# Nanobody substitutions against a replication-associated protein ORF2/G2P domain

The target was the replication-associated protein ORF2/G2P domain-containing protein from Eubacteriales.

Target sequence (possibly a single domain): MLYQKQECNGPLYQMCLYSMGTMPGMSPRQRAGRRRTTDAAKQEINRRQRKWRLMQLICANFRSGHDLFVCLTYAPDANRARALEKFHAKMKAAYKKLGLTYKYIAVTEEHDMDGEPVRLHHHLIISGAADMRLAETVRACWPYGHADVRTLREGADFFEDTALYLLKEDKHKARGARRYSTSRNLTPPADPVRLRLPEEAEPETPPGVKIVENVRNANEFGRYEIMVGRIYDHKAFDAWWQIQRRRAAPDPWERLRRRRQRKV

Starting nanobody (numbered sequentially, not by an antibody scheme): DVQLQESGGGLVQAGGSLRLSCAASGSVDSFDAMGWWRQAPGKEREFVARIFKDGDTELADSVKGRFTISIDSAENTLALQMNRLKPEDTAVYYCFAALGRFYWGQGTQVTVSS

Computed backbone of the complex, before any changes:
């Protein structure tokens, strides 16, 4: 019996096909080579899952060439008390006046990619409209220092570099601390569609999807396949996706899986 | 450093057509998005159309079915085909491009007489 998990979020299609012995989230290195300790293996799996959830959230809500990537820094003498909260309130009011909806993901940072301390600052993904006035709007809403406004870029694949960059503080966060904050109006990552398939089944390539990565492995524990693709024809894909949702089967791991405790 | 230059504006009767072009100093295929905004006198700038690097397009509801946006890689231009023009389409039309920053052209006037 094969189990198929399918997810779509904006342009991102993901599929995992597995036998019970090849559970998702285990790397081939963990199965084929020297084993890491249980704690180190858990930490790496959790970090990868947080990255993927953030990538899915970005893909579901934001787009290259439309939305903004913003860095907010403080002047030395600035009053930092509730500064980001006040910024969000001002932005929401300004967007309403422009007929725009304010959506954001925000991270507060004190370290660079190498883990070295830097001055306190904020990085945000903000809904945009490719409008130069929004750069001026951001600056007007941030009197506490400097605001750098750039266009959001997907990079090589589905905002992976952006997600990694925004999560660089993850290793410095106390247990239970929020990794990032979001506006309440974000579209959450869609629930997976799960199918049970015969052992010899070959997964269907979805209509309107260009495959970016397809990895297939088989070993003594069973079959394992990952497919990642870009949805380029949403009309064709959405029709096919509705059929997949009607065919959905219960999650085979529902009893054994604990829901991740953190929500963003 | 990215420069955009619009052309093809002018005066046209209601129901007529115009084709706007935008030349770029960089490759039009390299931008994350390109598109058009417009501004009528005394009004706020308004979105018209955009095309993304993957070829996907978006149009404002007010122009759907009448306007078509496209990229001509051979000519290195962005185009806006405007059909069944109405007096409310009268505006300065600005080309834009997104690549780390937003870039704007100087604008071209489109006037639709009744």
């Amino acid at each position: 019996m094969l189990y198929q998990k399918q997810e779509c979020n904006g342009p991102l299609y993901q599929m995992c096909l597995y036998s019970m012995g090849t559970m998702p989230g285990m790397s081939p290195r963990q199965r084929a080579g020297r084993r890491r300790t249980t704690d180190a293996a858990k930490q790496e799996i959790n970090r990868r899952q947080r990255k993927w959830r953030l990538m899915q959230l970005i893909c579901a809500n934001f787009r290259s060439g439309h939305d903004l990537f913003v860095c907010l820094t403080y002047a030395p003498d600035a009053n930092r008390a509730r500064a980001l909260e006040k910024f969000h309130a001002k932005m929401k009011a300004a967007y309403k006046k422009l007929g725009l909806t304010y959506k954001y993901i925000a991270v507060t940072e004190e370290h660079d990619m190498d883990g070295e301390p830097v001055r306190l600052h904020h990085h945000l993904i903000i809904s945009g409209a490719a409008d130069m006035r929004l750069a001026e709007t951001v600056r007007a809403c941030w009197p506490y220092g400097h605001a750098d406004v750039r266009t959001l870029r997907e990079g090589a694949d589905f905002f992976e570099d952006t997600a990694l960059y925004l999560l660089k503080e993850d290793k410095h966060k106390a247990r239970g601390a929020r990794r990032y904050s979001t506006s309440r109006n974000l579209t959450p990552p869609a629930d997976p569609v799960r199918l049970r398939l015969p052992e010899e089944a070959e997964p269907e390539t979805p209509p309107g999807v260009k495959i970016v990565e397809n990895v297939r492995n088989a070993n003594e524990f069973g079959r394992y396949e990952i497919m990642v693709g870009r949805i380029y024809d949403h009309k064709a894909f959405d029709a096919w996706w509705q059929i997949q949702r009607r065919r959905a089967a219960p999650d085979p791991w529902e009893r054994l899986r604990r829901r991740r405790q953190r929500k963003v | 450093d990215v420069q955009l230059q619009e052309s093809g504006g002018g005066l046209v009767q209601a129901g007529g057509s115009l084709r706007l072009s935008c030349a770029a100093s960089g490759s039009v295929d390299s931008f994350d998005a390109m598109g058009w905004w417009r501004q009528a006198p005394g009004k706020e700038r308004e979105f018209v159309a955009r095309i993304f690097k993957d070829g996907d397009t978006e149009l404002a509801d007010s122009v759907k079915g009448r306007f078509t946006i496209s990229i001509d890689s051979a000519e290195n231009t962005l185009a806006l085909q405007m059909n069944r023009l109405k007096p409310e389409d009268t505006a300065v039309y600005y080309c834009f491009a997104a690549l780390g920053r937003f870039y704007w052209g100087q604008g071209t006037q489109v006037t639709v007489s009744s």

All structures and binding outcomes here are computed predictions, with no experimental affinity data behind them.

## 1. Lys53Ser, Leu99Ile and Phe102Tyr

In the starting nanobody, Lys53 of CDR2 had no steady contact. In CDR3, Leu99 grazed target Thr151 and Arg153, and Phe102 packed against target Leu68, Ala130 and Thr151. The candidate ranked far lower than the start, with no reliable binding pose, and was dropped. A tyrosine hydroxyl may suit the largely nonpolar patch poorly, but the three effects could not be separated.

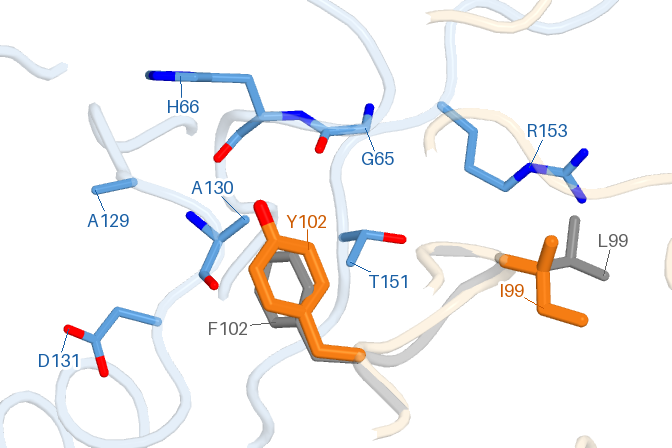
Phe102Tyr and Leu99Ile near target Ala130, Thr151 and Arg153, with old side chains gray, new ones orange and target residues blue. The close-ups each come from a single predicted structure, whose polar contacts are dashed; the text follows the consensus of the predictions, so the two can differ.

## 2. Asp32Ser

Asp32 in CDR1 rested against target Ser64 and formed a salt bridge with target Arg153. The calculation strongly disfavored the substitution, and the starting design was retained. No dependable pose emerged, probably because a short, neutral serine cannot replace the charge pairing.

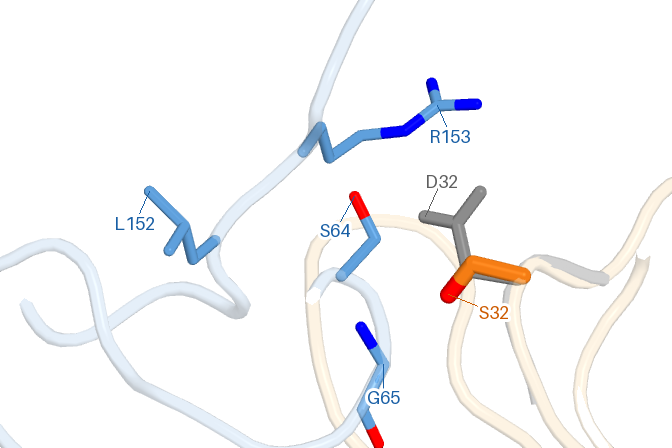
Asp32Ser with target Ser64 and Arg153.

## 3. Glu58Gln

Glu58 in CDR2 formed a salt bridge with target Arg63. By the model, the candidate was more likely to bind, and it became the best design so far. Gln58 only brushed target Arg63 and His66, while framework Trp37 gained a hydrogen bond to the backbone of target Ala130. The binder's Asp54 and Asp56 already paired with that arginine, so a third acid may have added more charge crowding than attraction.

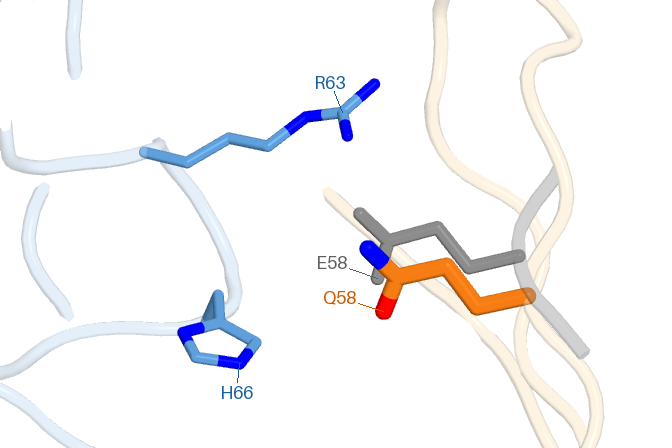
Glu58Gln with target Arg63 and His66.

## 4. Phe102Leu

The ring of CDR3 Phe102 lay against target Leu68, Ala130 and Thr151. This candidate ranked higher, and Leu102 was carried forward alongside Gln58. Leucine kept the packing on target Ala130 and Thr151 but lost Leu68. The position evidently accepted a smaller hydrophobic side chain, although the contacts did not explain the gain.

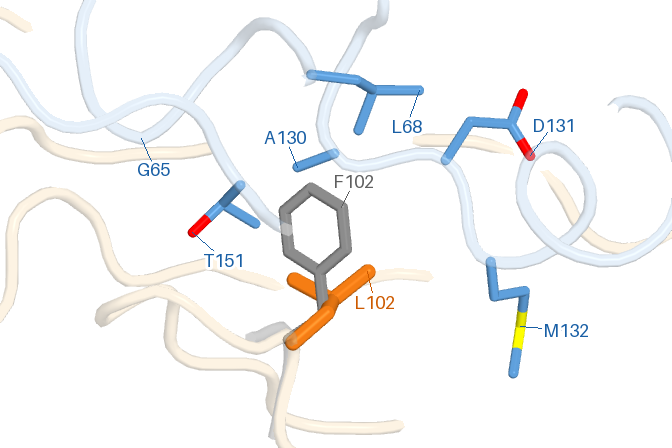
Phe102Leu with target Leu68, Ala130 and Thr151.

## 5. Phe96Tyr, Ala98Ile and Gly100Ser

Within CDR3, Phe96 packed on target Ala130, Ala98 sat against target Gly65 and Thr151, and the Gly100 backbone made hydrogen bonds to target Thr151. The combination was much less likely to bind, by the model, than the best design so far, and was discarded. Its pose was unresolved. All three substitutions added bulk and may have crowded a close fit, though none was tested alone.

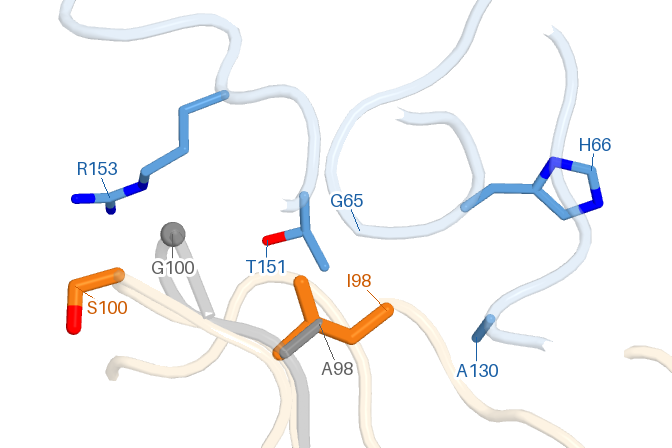
Gly100Ser and Ala98Ile with target Gly65 and Thr151.

## 6. Lys53Ser, Gln58Glu and Leu102Tyr

In CDR2, Lys53 lacked a stable partner and Gln58 lightly touched target Arg63 and His66, while CDR3 Leu102 contacted target Ala130 and Thr151. The candidate ranked far lower, could not be placed reliably and was set aside. It undid the favored change at position 58 and shared Ser53 and Tyr102 with the first candidate, making both suspect without implicating either individually.

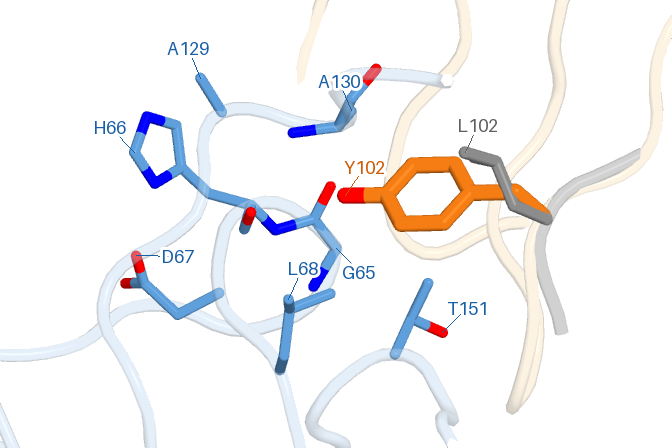
Leu102Tyr with target Leu68, Ala130 and Thr151.

## 7. Phe52Ile

Phe52 in CDR2 packed against target Arg63 and His66. Isoleucine was heavily disfavored by the calculation, so the phenylalanine stayed. No convincing complex was predicted. A flat aromatic ring can lie against arginine and histidine side chains in a way that a branched aliphatic group probably could not reproduce.

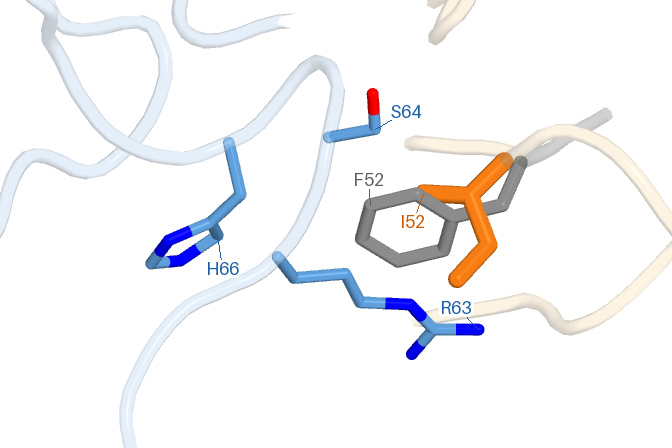
Phe52Ile with target Arg63 and His66.

## 8. Asp32Tyr, Leu99Ala and Leu102Glu

CDR1 Asp32 touched target Ser64 and paired with target Arg153. In CDR3, Leu99 leaned on the same arginine and Leu102 on target Ala130 and Thr151. By the model, binding became far less likely, and the candidate was rejected with no trustworthy pose. Losing the salt bridge, trimming a hydrophobic contact and placing a charge on a nonpolar patch could each have contributed.

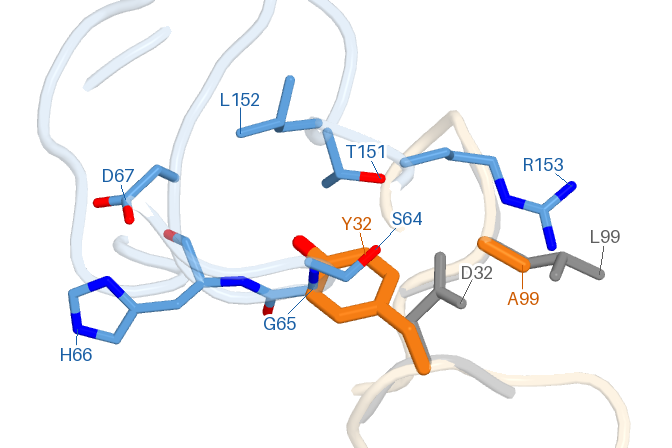
Asp32Tyr and Leu99Ala with target Ser64, Thr151 and Arg153.

## 9. Gly100Asp

Gly100 in CDR3 made two hydrogen bonds through its backbone to target Thr151. The candidate ranked about level with the best design so far and was not adopted. Asp100 kept only the backbone-to-backbone bond. The Leu99 backbone gained a hydrogen bond to target Thr151, while Ala98 lost its packing there. The new carboxylate formed no salt bridge, and the small gains and losses apparently canceled.

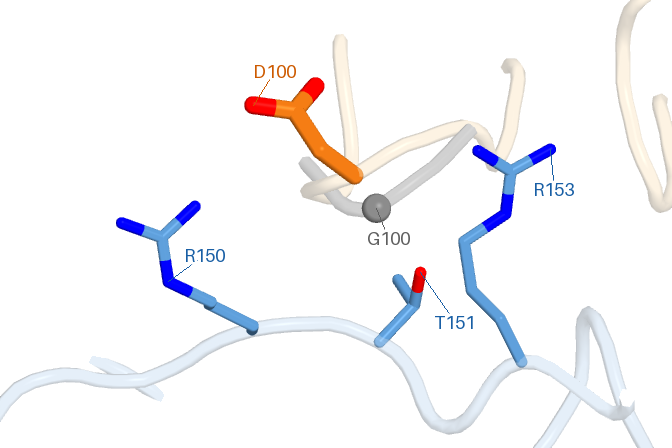
Gly100Asp with target Arg150, Thr151 and Arg153.

## 10. Ala33Ser, Gly100Asp and Leu102Phe

Ala33 in CDR1 rested on target Gly65. In CDR3, Gly100 was hydrogen-bonded to target Thr151, and Leu102 packed on target Ala130 and Thr151. The calculation favored this candidate, which became the best design so far, with Gln58 retained.

Ser33 added a hydrogen bond to the backbone of target Gly65. Asp100 made both backbone hydrogen bonds to target Thr151 and a salt bridge with target Arg150. Phe102 spread across target Gly65, His66, Leu68, Ala130 and Thr151. Elsewhere, Arg101 paired with target Asp148, framework Tyr94 packed on target Met132, and the Leu99 backbone bonded to target Thr151. Packing was lost between Asp56 and target Arg63, Ala98 and target Thr151, and Leu99 and target Arg153.

Asp100 alone had been neutral, and leucine had earlier outranked phenylalanine at position 102. The gain might therefore reflect Ser33 or a joint resettling of the loops, but no candidate distinguished these possibilities.

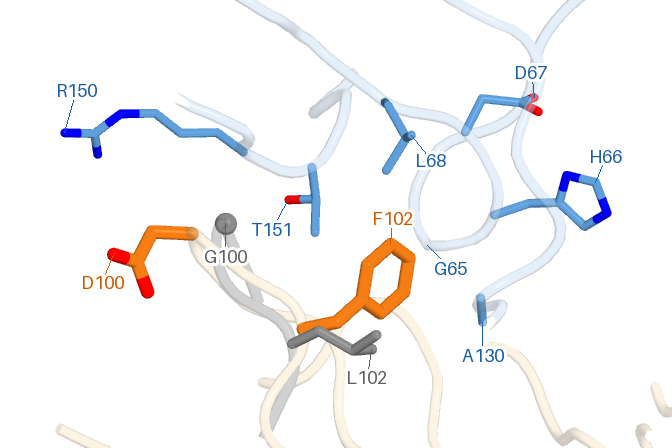
Leu102Phe and Gly100Asp with target Gly65, His66, Leu68, Ala130, Arg150 and Thr151.

## 11. Ser30Glu, Asp32Tyr and Ala98Arg

In CDR1, Ser30 skimmed target Arg153, while Asp32 paired with that arginine and now also hydrogen-bonded to target Ser64. CDR3 Ala98 lay against target Gly65. The candidate fell far lower in rank and was not kept. No pose was well supported. Glu30 apparently did not make up for the lost acid, or arginine may have been too large for position 98.

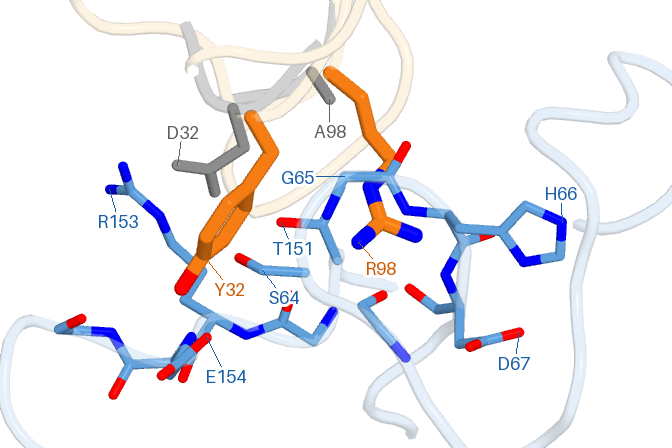
Asp32Tyr and Ala98Arg with target Ser64, Gly65 and Arg153.

## 12. Arg50Gly

Arg50 in CDR2 donated a hydrogen bond to the backbone of target Ala129. With glycine there, the nanobody was much less likely to bind, by the model, and Arg50 was retained. The prediction settled on no clear pose. Removing the side chain eliminated the hydrogen bond donor and may also have left a gap or loosened CDR2.

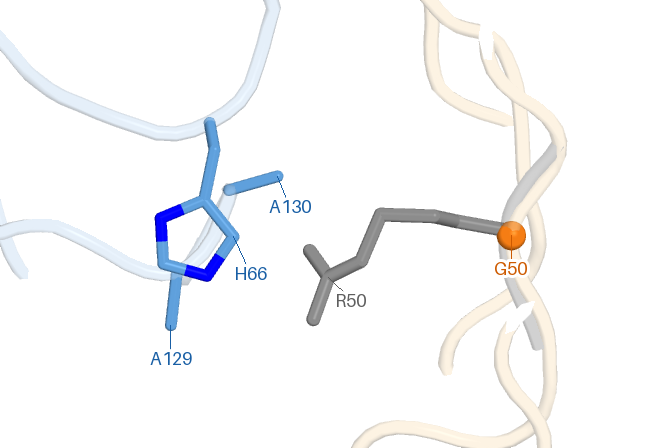
Arg50Gly with target His66, Ala129 and Ala130.

## 13. Asp32Tyr, Phe96Ile and Leu99Asn

CDR1 Asp32 engaged target Ser64 and Arg153. In CDR3, Phe96 covered target Ala130 and the Leu99 backbone bonded to target Thr151. The calculation strongly disfavored the set, leaving the best design so far unchanged. The binding geometry was uncertain. Loss of Asp32 was again a plausible cause, although both CDR3 substitutions might also have disturbed packing.

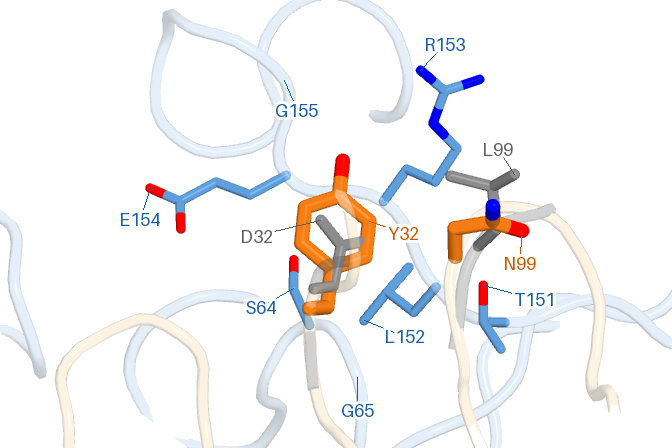
Asp32Tyr and Leu99Asn with target Ser64, Thr151 and Arg153.

## 14. Asp56Glu

Asp56 in CDR2 formed a salt bridge with target Arg63. The ranking was essentially unchanged, and aspartate was kept. Glu56 made the same salt bridge, suggesting that the flexible arginine could accommodate an acid of either length.

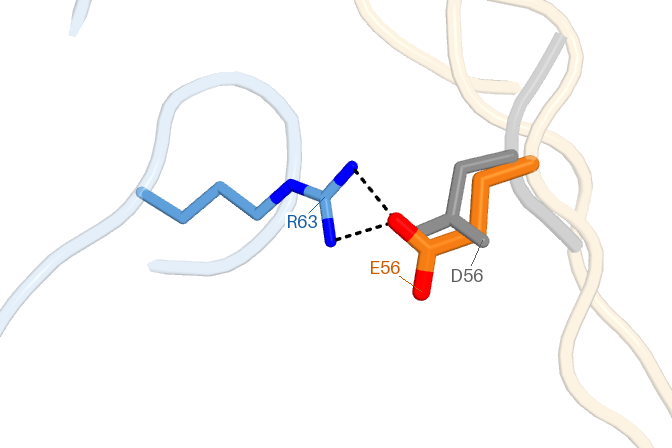
Asp56Glu with target Arg63.

## 15. Phe52Val

The ring of CDR2 Phe52 still lay against target Arg63 and His66. Valine ranked far lower and was not taken forward. As with isoleucine, no credible pose was found. Together, the two single substitutions suggested that hydrophobicity was insufficient here without the size or flat face of the ring.

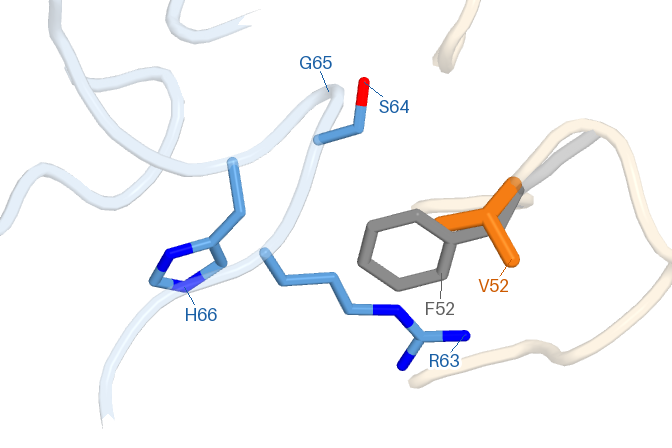
Phe52Val with target Arg63 and His66.

## 16. Asp32Asn, Phe96Asp and Arg101Pro

CDR1 Asp32 contacted target Ser64 and Arg153, and CDR3 Phe96 packed on target Ala130. Arg101, also in CDR3, paired with target Asp148, hydrogen-bonded to the backbone of target Val149 and lay against target Arg150 despite their like charges. The model judged the candidate far less likely to bind, and it was discarded without a reliable pose. The substitutions removed the charges behind two salt bridges, put an acid at a hydrophobic contact and introduced a proline into CDR3, any of which could have been responsible.

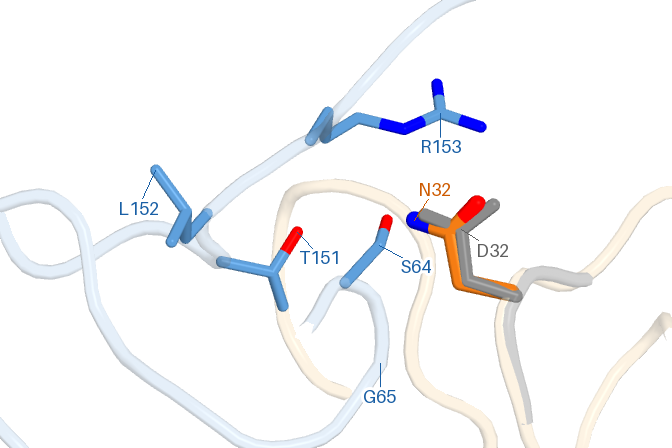
Asp32Asn with target Ser64 and Arg153.

## The final design and what the predictions favor

Candidate 10 was the best design overall. It ranked far higher than the start, had a confidently predicted interface and differed from it by Ala33Ser, Glu58Gln and Gly100Asp.

Final nanobody sequence: DVQLQESGGGLVQAGGSLRLSCAASGSVDSFDSMGWWRQAPGKEREFVARIFKDGDTQLADSVKGRFTISIDSAENTLALQMNRLKPEDTAVYYCFAALDRFYWGQGTQVTVSS

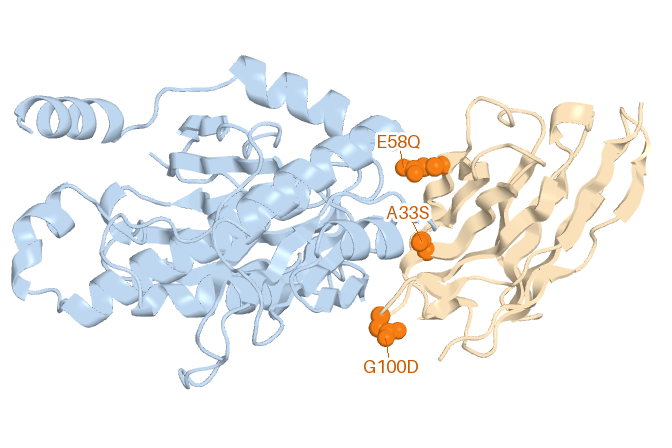
The final complex, with the target pale blue, the nanobody pale orange and side chains that differ from the start as orange spheres.

At the target loop from Arg63 to His66, the predictions favored an aromatic ring at binder position 52 and a neutral glutamine at 58. Acids at 54 and 56 paired with target Arg63, and either aspartate or glutamate served at 56. Small binder residues, Ser33 and Ala98, lay against target Gly65.

Along the target stretch from Asp148 to Arg153, the favored design combined CDR3 backbone hydrogen bonds to Thr151 with complementary charges. Binder Asp32 met target Arg153, Asp100 met Arg150, and Arg101 met Asp148. Asp32 had the strongest support, since every candidate lacking it ranked far lower, whereas Asp100 was favored only in combination.

Around target Ala129 to Met132, the predictions favored binder Arg50 as a hydrogen bond donor and phenylalanine or leucine at 102. Binder Phe96 and framework Trp37, Tyr94 and Trp104 supplied aromatic packing, and framework Glu44 paired with target Arg133, although these framework positions were never varied.

The calculations argued most directly against removing the acid at binder position 32, the ring at 52 or the arginine at 50. Bulky residues at 98, tyrosine or glutamate at 102, and replacements for Phe96 or Leu99 also appeared only in disfavored candidates, but always alongside other substitutions, so those cautions are less certain.